# Fitting a minibinder to a bacterial DUF3368 protein

The target was a bacterial protein containing a DUF3368 domain. Its site was mostly helical, a stretch of hydrophobic side chains bordered by charged ones.

Target sequence: MIISNATPLIAFAKINQLSLLRQIVGELTIPDAVAKEISDYTHNKTGFIDLEQETWINRQAITAKEQLALLLPSLDRGEAEVITLALEEKAKLVLIDELTGRKVAESLNLNVFGSVGILIKAKQLGEIEEVKPFLDAMLKQGIYFSQRFIDAVIQLMGEA

The starting design was an 88-residue minibinder: MERLFERLRAFLREMADGLSDDQIDAIMEKLERVANGDSDASYSDLYDDVGDDEAFIVDLIIEIVVIYPSLVFDDDDDDDFAAFLARQ

Structure prediction before any mutation:
Amino acid sequence: MIISNATPLIAFAKINQLSLLRQIVGELTIPDAVAKEISDYTHNKTGFIDLEQETWINRQAITAKEQLALLLPSLDRGEAEVITLALEEKAKLVLIDELTGRKVAESLNLNVFGSVGILIKAKQLGEIEEVKPFLDAMLKQGIYFSQRFIDAVIQLMGEA
Amino acid sequence: MERLFERLRAFLREMADGLSDDQIDAIMEKLERVANGDSDASYSDLYDDVGDDEAFIVDLIIEIVVIYPSLVFDDDDDDDFAAFLARQ
Repeated sequence: MIISNATPLIAFAKINQLSLLRQIVGELTIPDAVAKEISDYTHNKTGFIDLEQETWINRQAITAKEQLALLLPSLDRGEAEVITLALEEKAKLVLIDELTGRKVAESLNLNVFGSVGILIKAKQLGEIEEVKPFLDAMLKQGIYFSQRFIDAVIQLMGEA
Repeated sequence: MERLFERLRAFLREMADGLSDDQIDAIMEKLERVANGDSDASYSDLYDDVGDDEAFIVDLIIEIVVIYPSLVFDDDDDDDFAAFLARQ
């Protein structure tokens, strides 16, 4: 089971690459807070996701409300529900882009990929030839990456 | 095939402006312990050796090691994503 925060899903939707994301992960599960973030994002924006049409994205509510409450002081609600659900279901992979959420998930022995990790995996599988064009497309859609980060990815992947 | 650890160490020296050789050595030692299945080691430990401005470097290293586990163990085994998830 792979559980995703809203930010990675929206990033791939903004570049019209939800099909690539599906191809790499197969299916995703999202908690209620993430489903709400995606629905609220739908108002005439690039990156709209119709969850009724994306049948590979499953919605599942958390049940461990005490565990959620322990995470809320440190994390936004979406991240807290992703991590709570991952612990409930013993999911070992979560998709989170934000540093604080990534650190918390890593400390709980969850594996974490960001949007760029999915792109690196896609290249490794031969589904894309280069990561750089996808990062550039995300930048054009207003998704923030520092130039240091982009340069590091390009160097690490051998893309001149 | 070039070893992943040698490439990651070179990457750290070149891209991680402001990291000392001691910091790079500490990151690589911790990474090796996690990759070898040390029960006292966690990927979160790698963040202890960098500030928040360099945390993206640790993020990339963790993702690469997870995506290419055969290179970490010097093994040409299966790199199927489903097999990666099963090893967790």

The binder's fourth helix lay across the site, from target L99 and R102 to F113, I120 and F149, while its first helix met target A152, Q155 and L156. All structures and binding effects here were computed, and none was measured in a laboratory. Each candidate carried one or more swaps in the binder and was compared with the parent, the best design up to that point.

## The first helix and the tail

The first candidate, F11I+D53S+D80E+F81I, was predicted to bind far worse. Binder F11 had rested against target A152 and L156, and F81 against target K121, whereas the two aspartates had contributed little. The candidate could not be placed reliably on the target. Losing the aromatic rings was a plausible cause, though no swap was isolated.

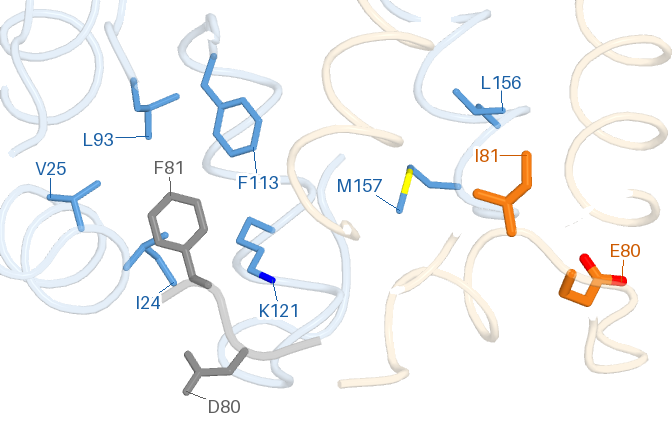
F81I and D80E, overlaid on the parent's pose near target F113, K121 and M157, with old side chains gray, new ones orange and target residues blue. Dashes in these pictures mark polar contacts in a single prediction; the text counts only contacts that most of the models share.

L71T was predicted to bind better and became the parent. Neither side chain at this loop position held a lasting contact with the target. Elsewhere, binder Y47 gained contact with target E106, but the contacts offered no direct explanation.

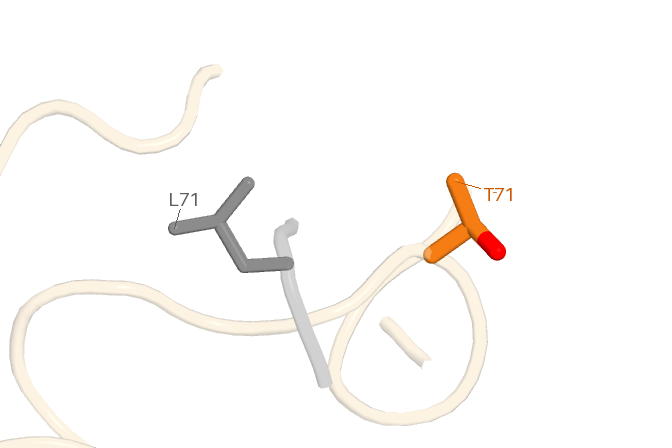
L71T, with the old binder overlaid on the new pose and no target residue near enough to draw.

M15F left predicted binding about the same, and methionine stayed. The ring met target D151, A152 and Q155 just as the methionine had, so this spot seemed to accept either hydrophobic shape.

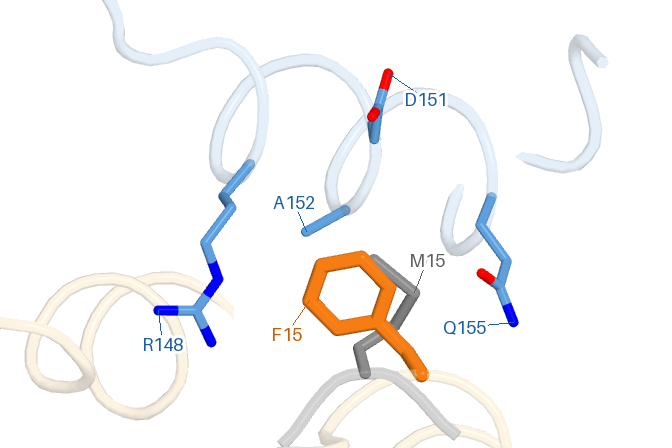
M15F beside target R148, D151, A152 and Q155.

A55M+F56W+V66N+F81V made a poorer predicted binder. M55 extended from target L99 to K103, and W56 kept the old ring's partners. However, N66 only grazed target F113, and V81 retained just K121 from a patch that, in this parent, also included target I24, L93 and F113. Salt bridges from binder D52 to target K103 and binder E54 to target R148 disappeared too. Together these losses may have outweighed the added bulk.

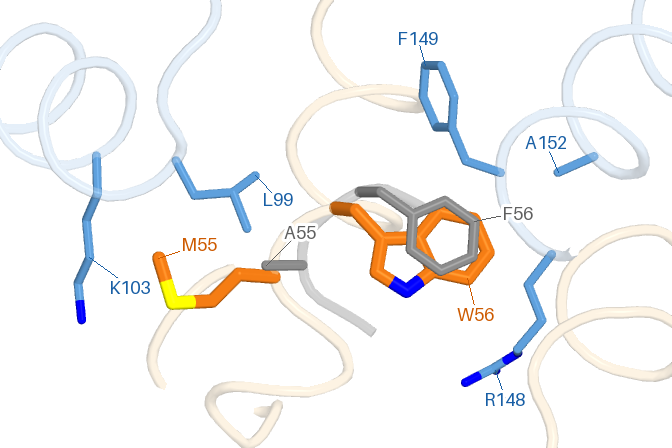
F56W and A55M against target L99, K103, R148, F149 and A152.

With F11W+S44A+F84W, the design was predicted to bind better, and all three swaps were carried forward. W11 kept the contacts with target A152 and L156, reached Q155, and hydrogen-bonded to the A152 backbone, something a phenylalanine ring cannot do. W84 settled against target L156 and M157, where F84 had found no regular partner. A44 met target E106 and S107 as serine had. The tryptophans looked the likelier contributors, although their effects were not separated.

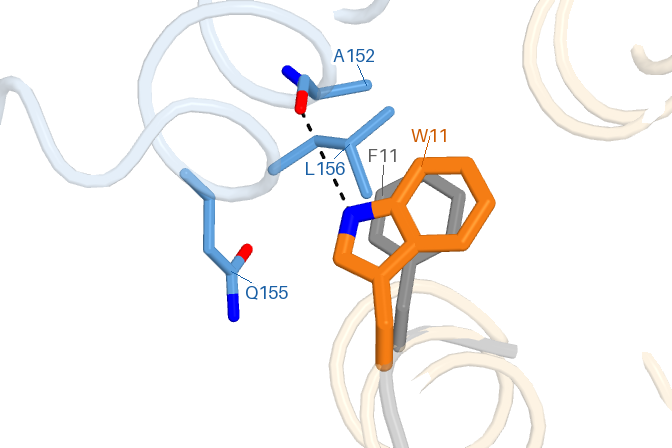
F11W beside target A152, Q155 and L156.

## Around the ends of the fourth helix

Y68T was predicted to bind worse. The tyrosine had leaned on target Q124, which threonine did not reach, and neighboring binder I67 lost Q124 as well. New hydrogen bonds from binder R7 and E63 to the target backbone apparently did not compensate.

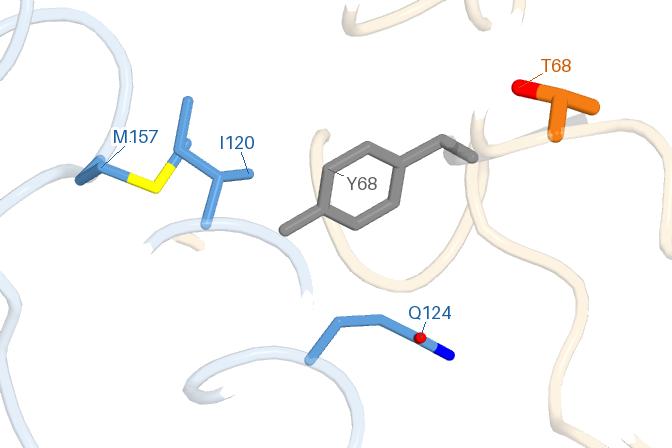
Y68T near target I120, Q124 and M157.

D17E+I57L+V66Q+D76T was a better predicted binder and took over as the parent. Binder D17 had made no persistent contact, but glutamate, one carbon longer, lay along target R148 and formed a salt bridge with it. Q66 preserved the contact with target F113, L57 brushed target R148 and A152, and T76 remained unengaged. Binder M15 also gained a backbone hydrogen bond to R148, and binder V72 met target K92 and L93. The new charge pair was an appealing explanation, but an unproven one.

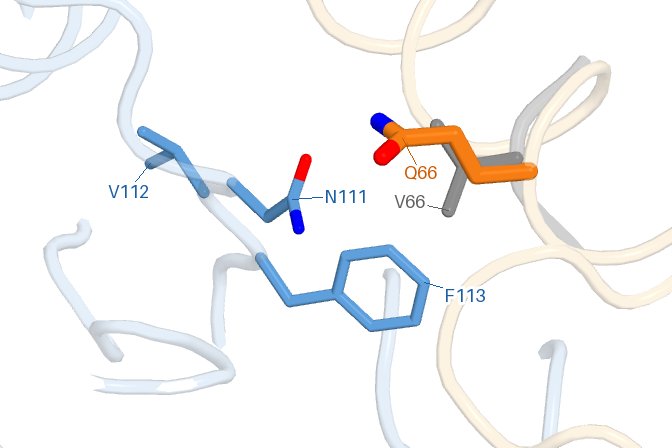
V66Q beside target N111, V112 and F113.

D53T+F56D+L60K+F73L was predicted to bind far worse. In the parent, D53 only skimmed the target, but F56 covered target R148, F149 and A152, L60 met target F149 and V153, and F73 occupied the patch of target I24, L93, F113 and K121. No trustworthy pose emerged for the candidate. Charging two hydrophobic contacts while trimming a third may have been too much at once.

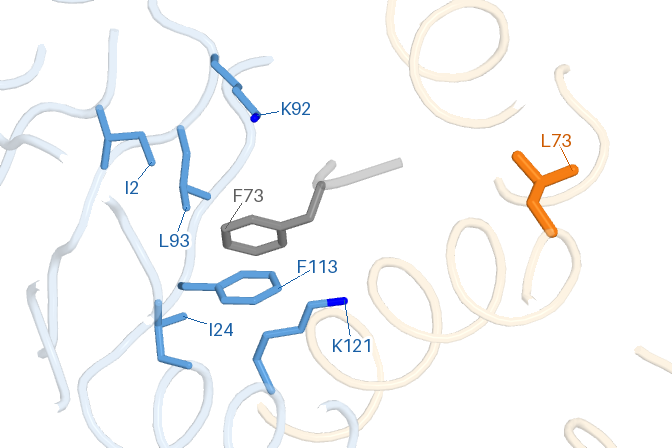
F73L, overlaid on the parent's pose, among target I2, I24, K92, L93, F113 and K121.

## The face around target F149 and A152

For L60R, predicted binding was essentially unchanged, and the parent was kept. Arginine traded target F149 and V153 for V116 and L156, and came close to the like charge of target R102. Binder D75 lost its salt bridge to target K121. Arginine's long hydrocarbon stem probably stood in for leucine, so a positive charge here was unlikely to explain the previous candidate by itself.

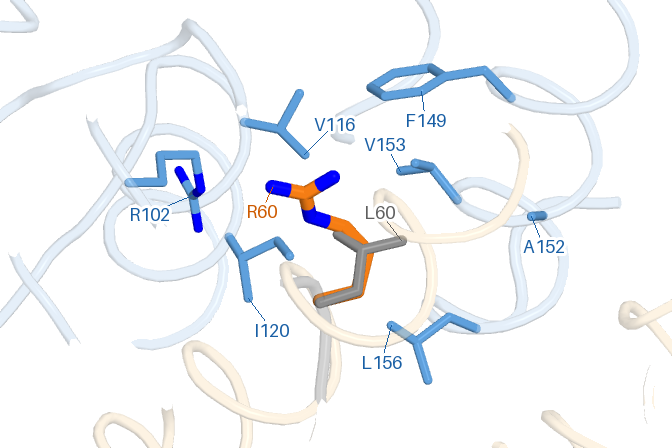
L60R among target R102, V116, F149, V153 and L156.

M15F+E54D+F56P was likewise predicted to bind about as well as the parent and was not adopted. F15 added target D151, and D54 kept the salt bridge to target R148, though it no longer lay against that side chain. P56 touched only target F149, while binder D53 gained a backbone hydrogen bond to R148. In this company, at least, the ring at 56 was dispensable.

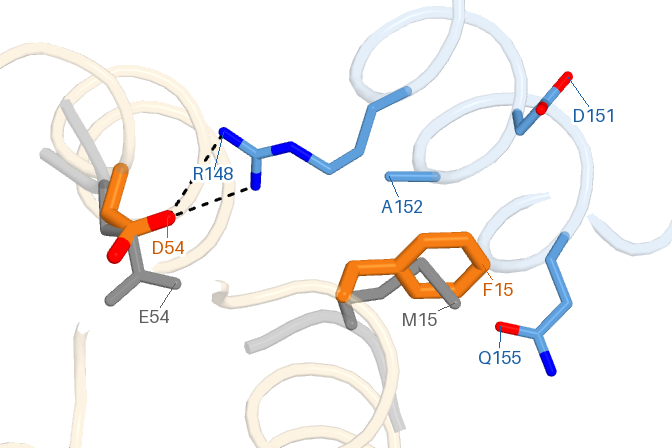
M15F and E54D near target R148, D151, A152 and Q155.

W11V on its own gave a far poorer predicted binder. Valine kept target L156 but lost A152, Q155 and the backbone hydrogen bond, and binder E17 let go of target R148. A large aromatic at 11 seemed to hold the first helix and its following loop in place, which would also fit the earlier result for the candidate carrying F11I.

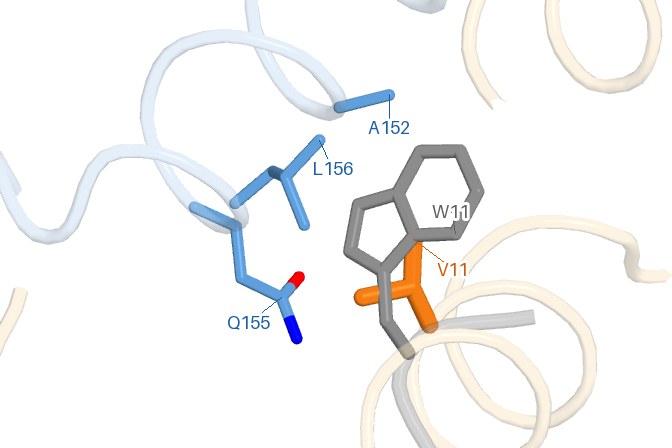
W11V facing target A152, Q155 and L156.

E14K+L46A+F56P was predicted to bind worse. Binder E14 had hydrogen-bonded to target Q155, which lysine scarcely reached. Position 46 stayed out of the interface, and P56 again met only target F149. Binder M15 and E17 both lost their hold on target R148. Since proline had been tolerated before, the other swaps or the combination may have been responsible.

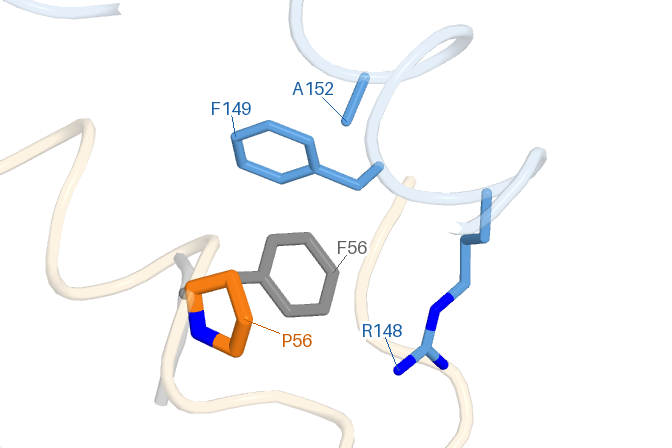
F56P beside target R148, F149 and A152.

## The charged borders and the outer surface

A44L+E54N+I62M+Y68W was a poorer predicted binder. L44 and M62 kept their predecessors' contacts around target E106. N54 reduced the salt bridge with target R148 to a hydrogen bond, and W68, like threonine before it, missed target Q124. Binder D52 also lost target L99 and K103. The larger side chains found no new partners, and the lost charge pairs probably added to the cost.

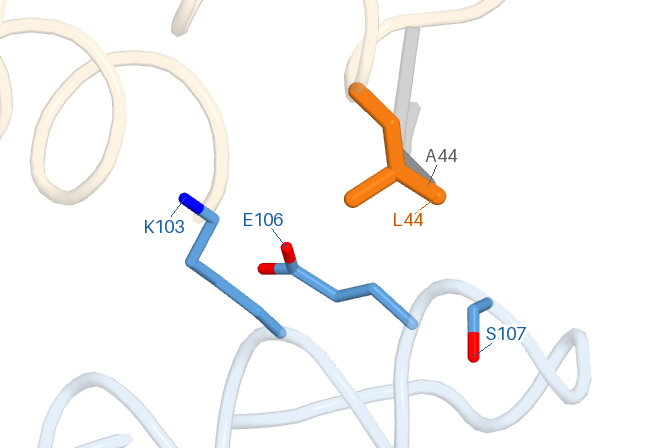
A44L beside target K103, E106 and S107.

R3E made no appreciable difference to predicted binding, and arginine was retained. Neither residue engaged the target, which presumably explained why reversing the charge mattered so little.

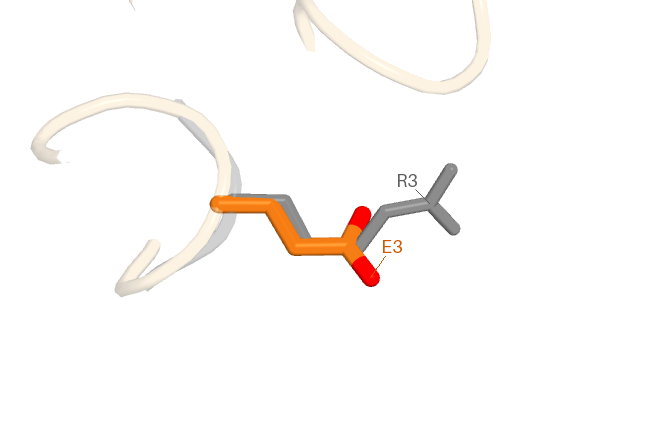
R3E, with no target residue within drawing range.

R7N+E14N+M15D+L60M was predicted to bind worse. The shorter asparagines gave up the hydrogen bonds from binder R7 to the target Q155 backbone and from binder E14 to that same residue. D15 touched only Q155, losing target A152 and R148, and binder E17 lost its salt bridge. M60 spread onto target A152 and L156, but this apparently could not offset the loosened first helix.

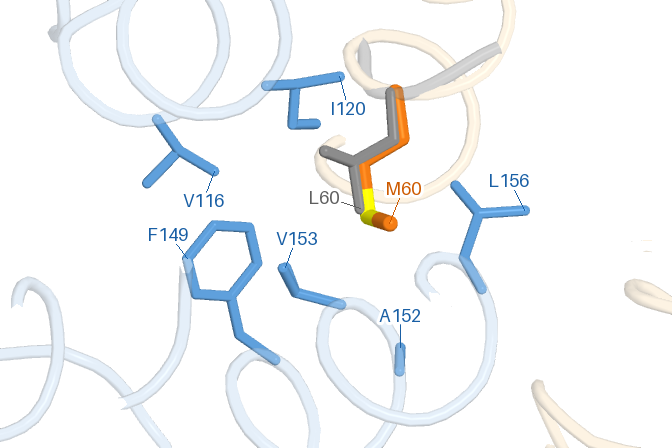
L60M among target V116, I120, F149, A152, V153 and L156.

E17D+D53T+E63R yielded a far poorer predicted binder. Binder E63 had paired with target R102 and hydrogen-bonded to the target G114 backbone. Arginine turned instead to target E106 and V112, keeping F113. D17 lost the salt bridge to target R148, although T53 made a backbone hydrogen bond there, and binder D52 parted from target K103. Removing acidic partners from both target arginines was the likeliest cause, with the blame impossible to divide.

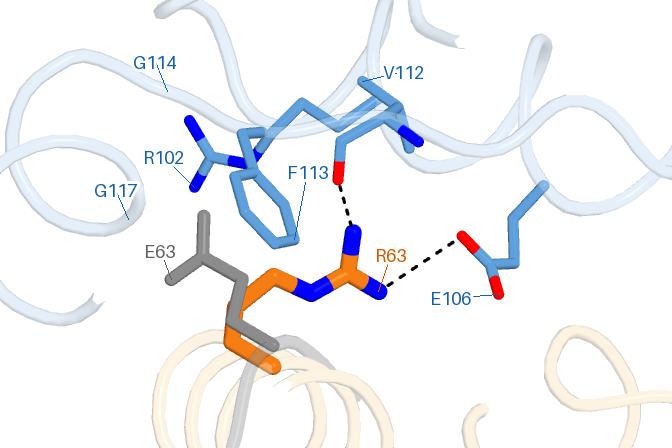
E63R among target R102, E106, V112, F113 and G114.

I24V was predicted to bind much as the parent did and was not kept. This position in the binder's second helix made no sustained target contact with either side chain.

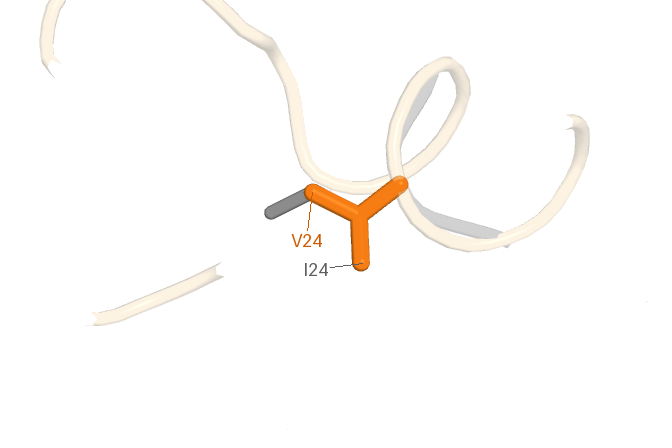
I24V, with no target residue close enough to show.

## The assembled interface

The best design overall carried F11W+D17E+S44A+I57L+V66Q+L71T+D76T+F84W. It was predicted to bind far better than the starting design, with a confidently modelled interface.

Final sequence: MERLFERLRAWLREMAEGLSDDQIDAIMEKLERVANGDSDASYADLYDDVGDDEAFLVDLIIEIVQIYPSTVFDDTDDDDFAAWLARQ

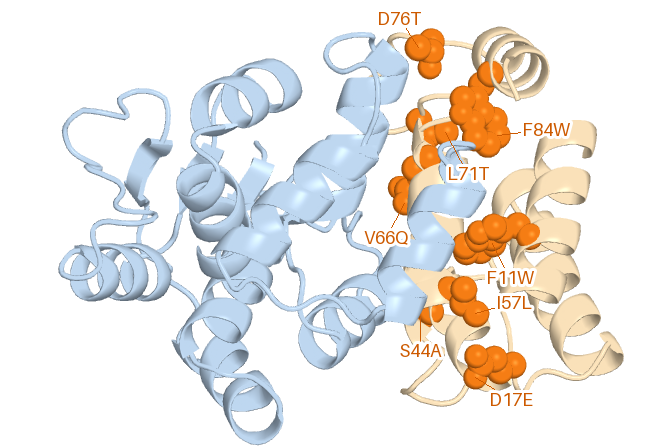
The final complex, with the target pale blue, the binder pale orange and side chains that differ from the start as orange spheres.

## What this target wants

The predictions favored a large aromatic at binder position 11, with tryptophan covering target A152, Q155 and L156 and hydrogen-bonding to the backbone. They also favored tyrosine at 68, against target Q124. Single swaps supported both preferences, and small side chains were the thing to avoid at either position.

The remaining hydrophobic contacts included binder F56 and L60 over target F149, binder I67 and F73 around target F113 and K121, and binder W84 against target M157. Position 60 tolerated a long charged side chain, and 15 accepted methionine or phenylalanine.

Around these, the predictions favored acidic residues facing the target's basic border: E17 and E54 for target R148, D59 and E63 for target R102, and D52 for target K103. Binder R7 and E14 supplied hydrogen bonds to target Q155. On the weaker evidence of combined swaps, the changes to avoid were shortening E17, reversing the charge at 14 or 63, removing it at 54, and stripping several hydrophobic contacts at once.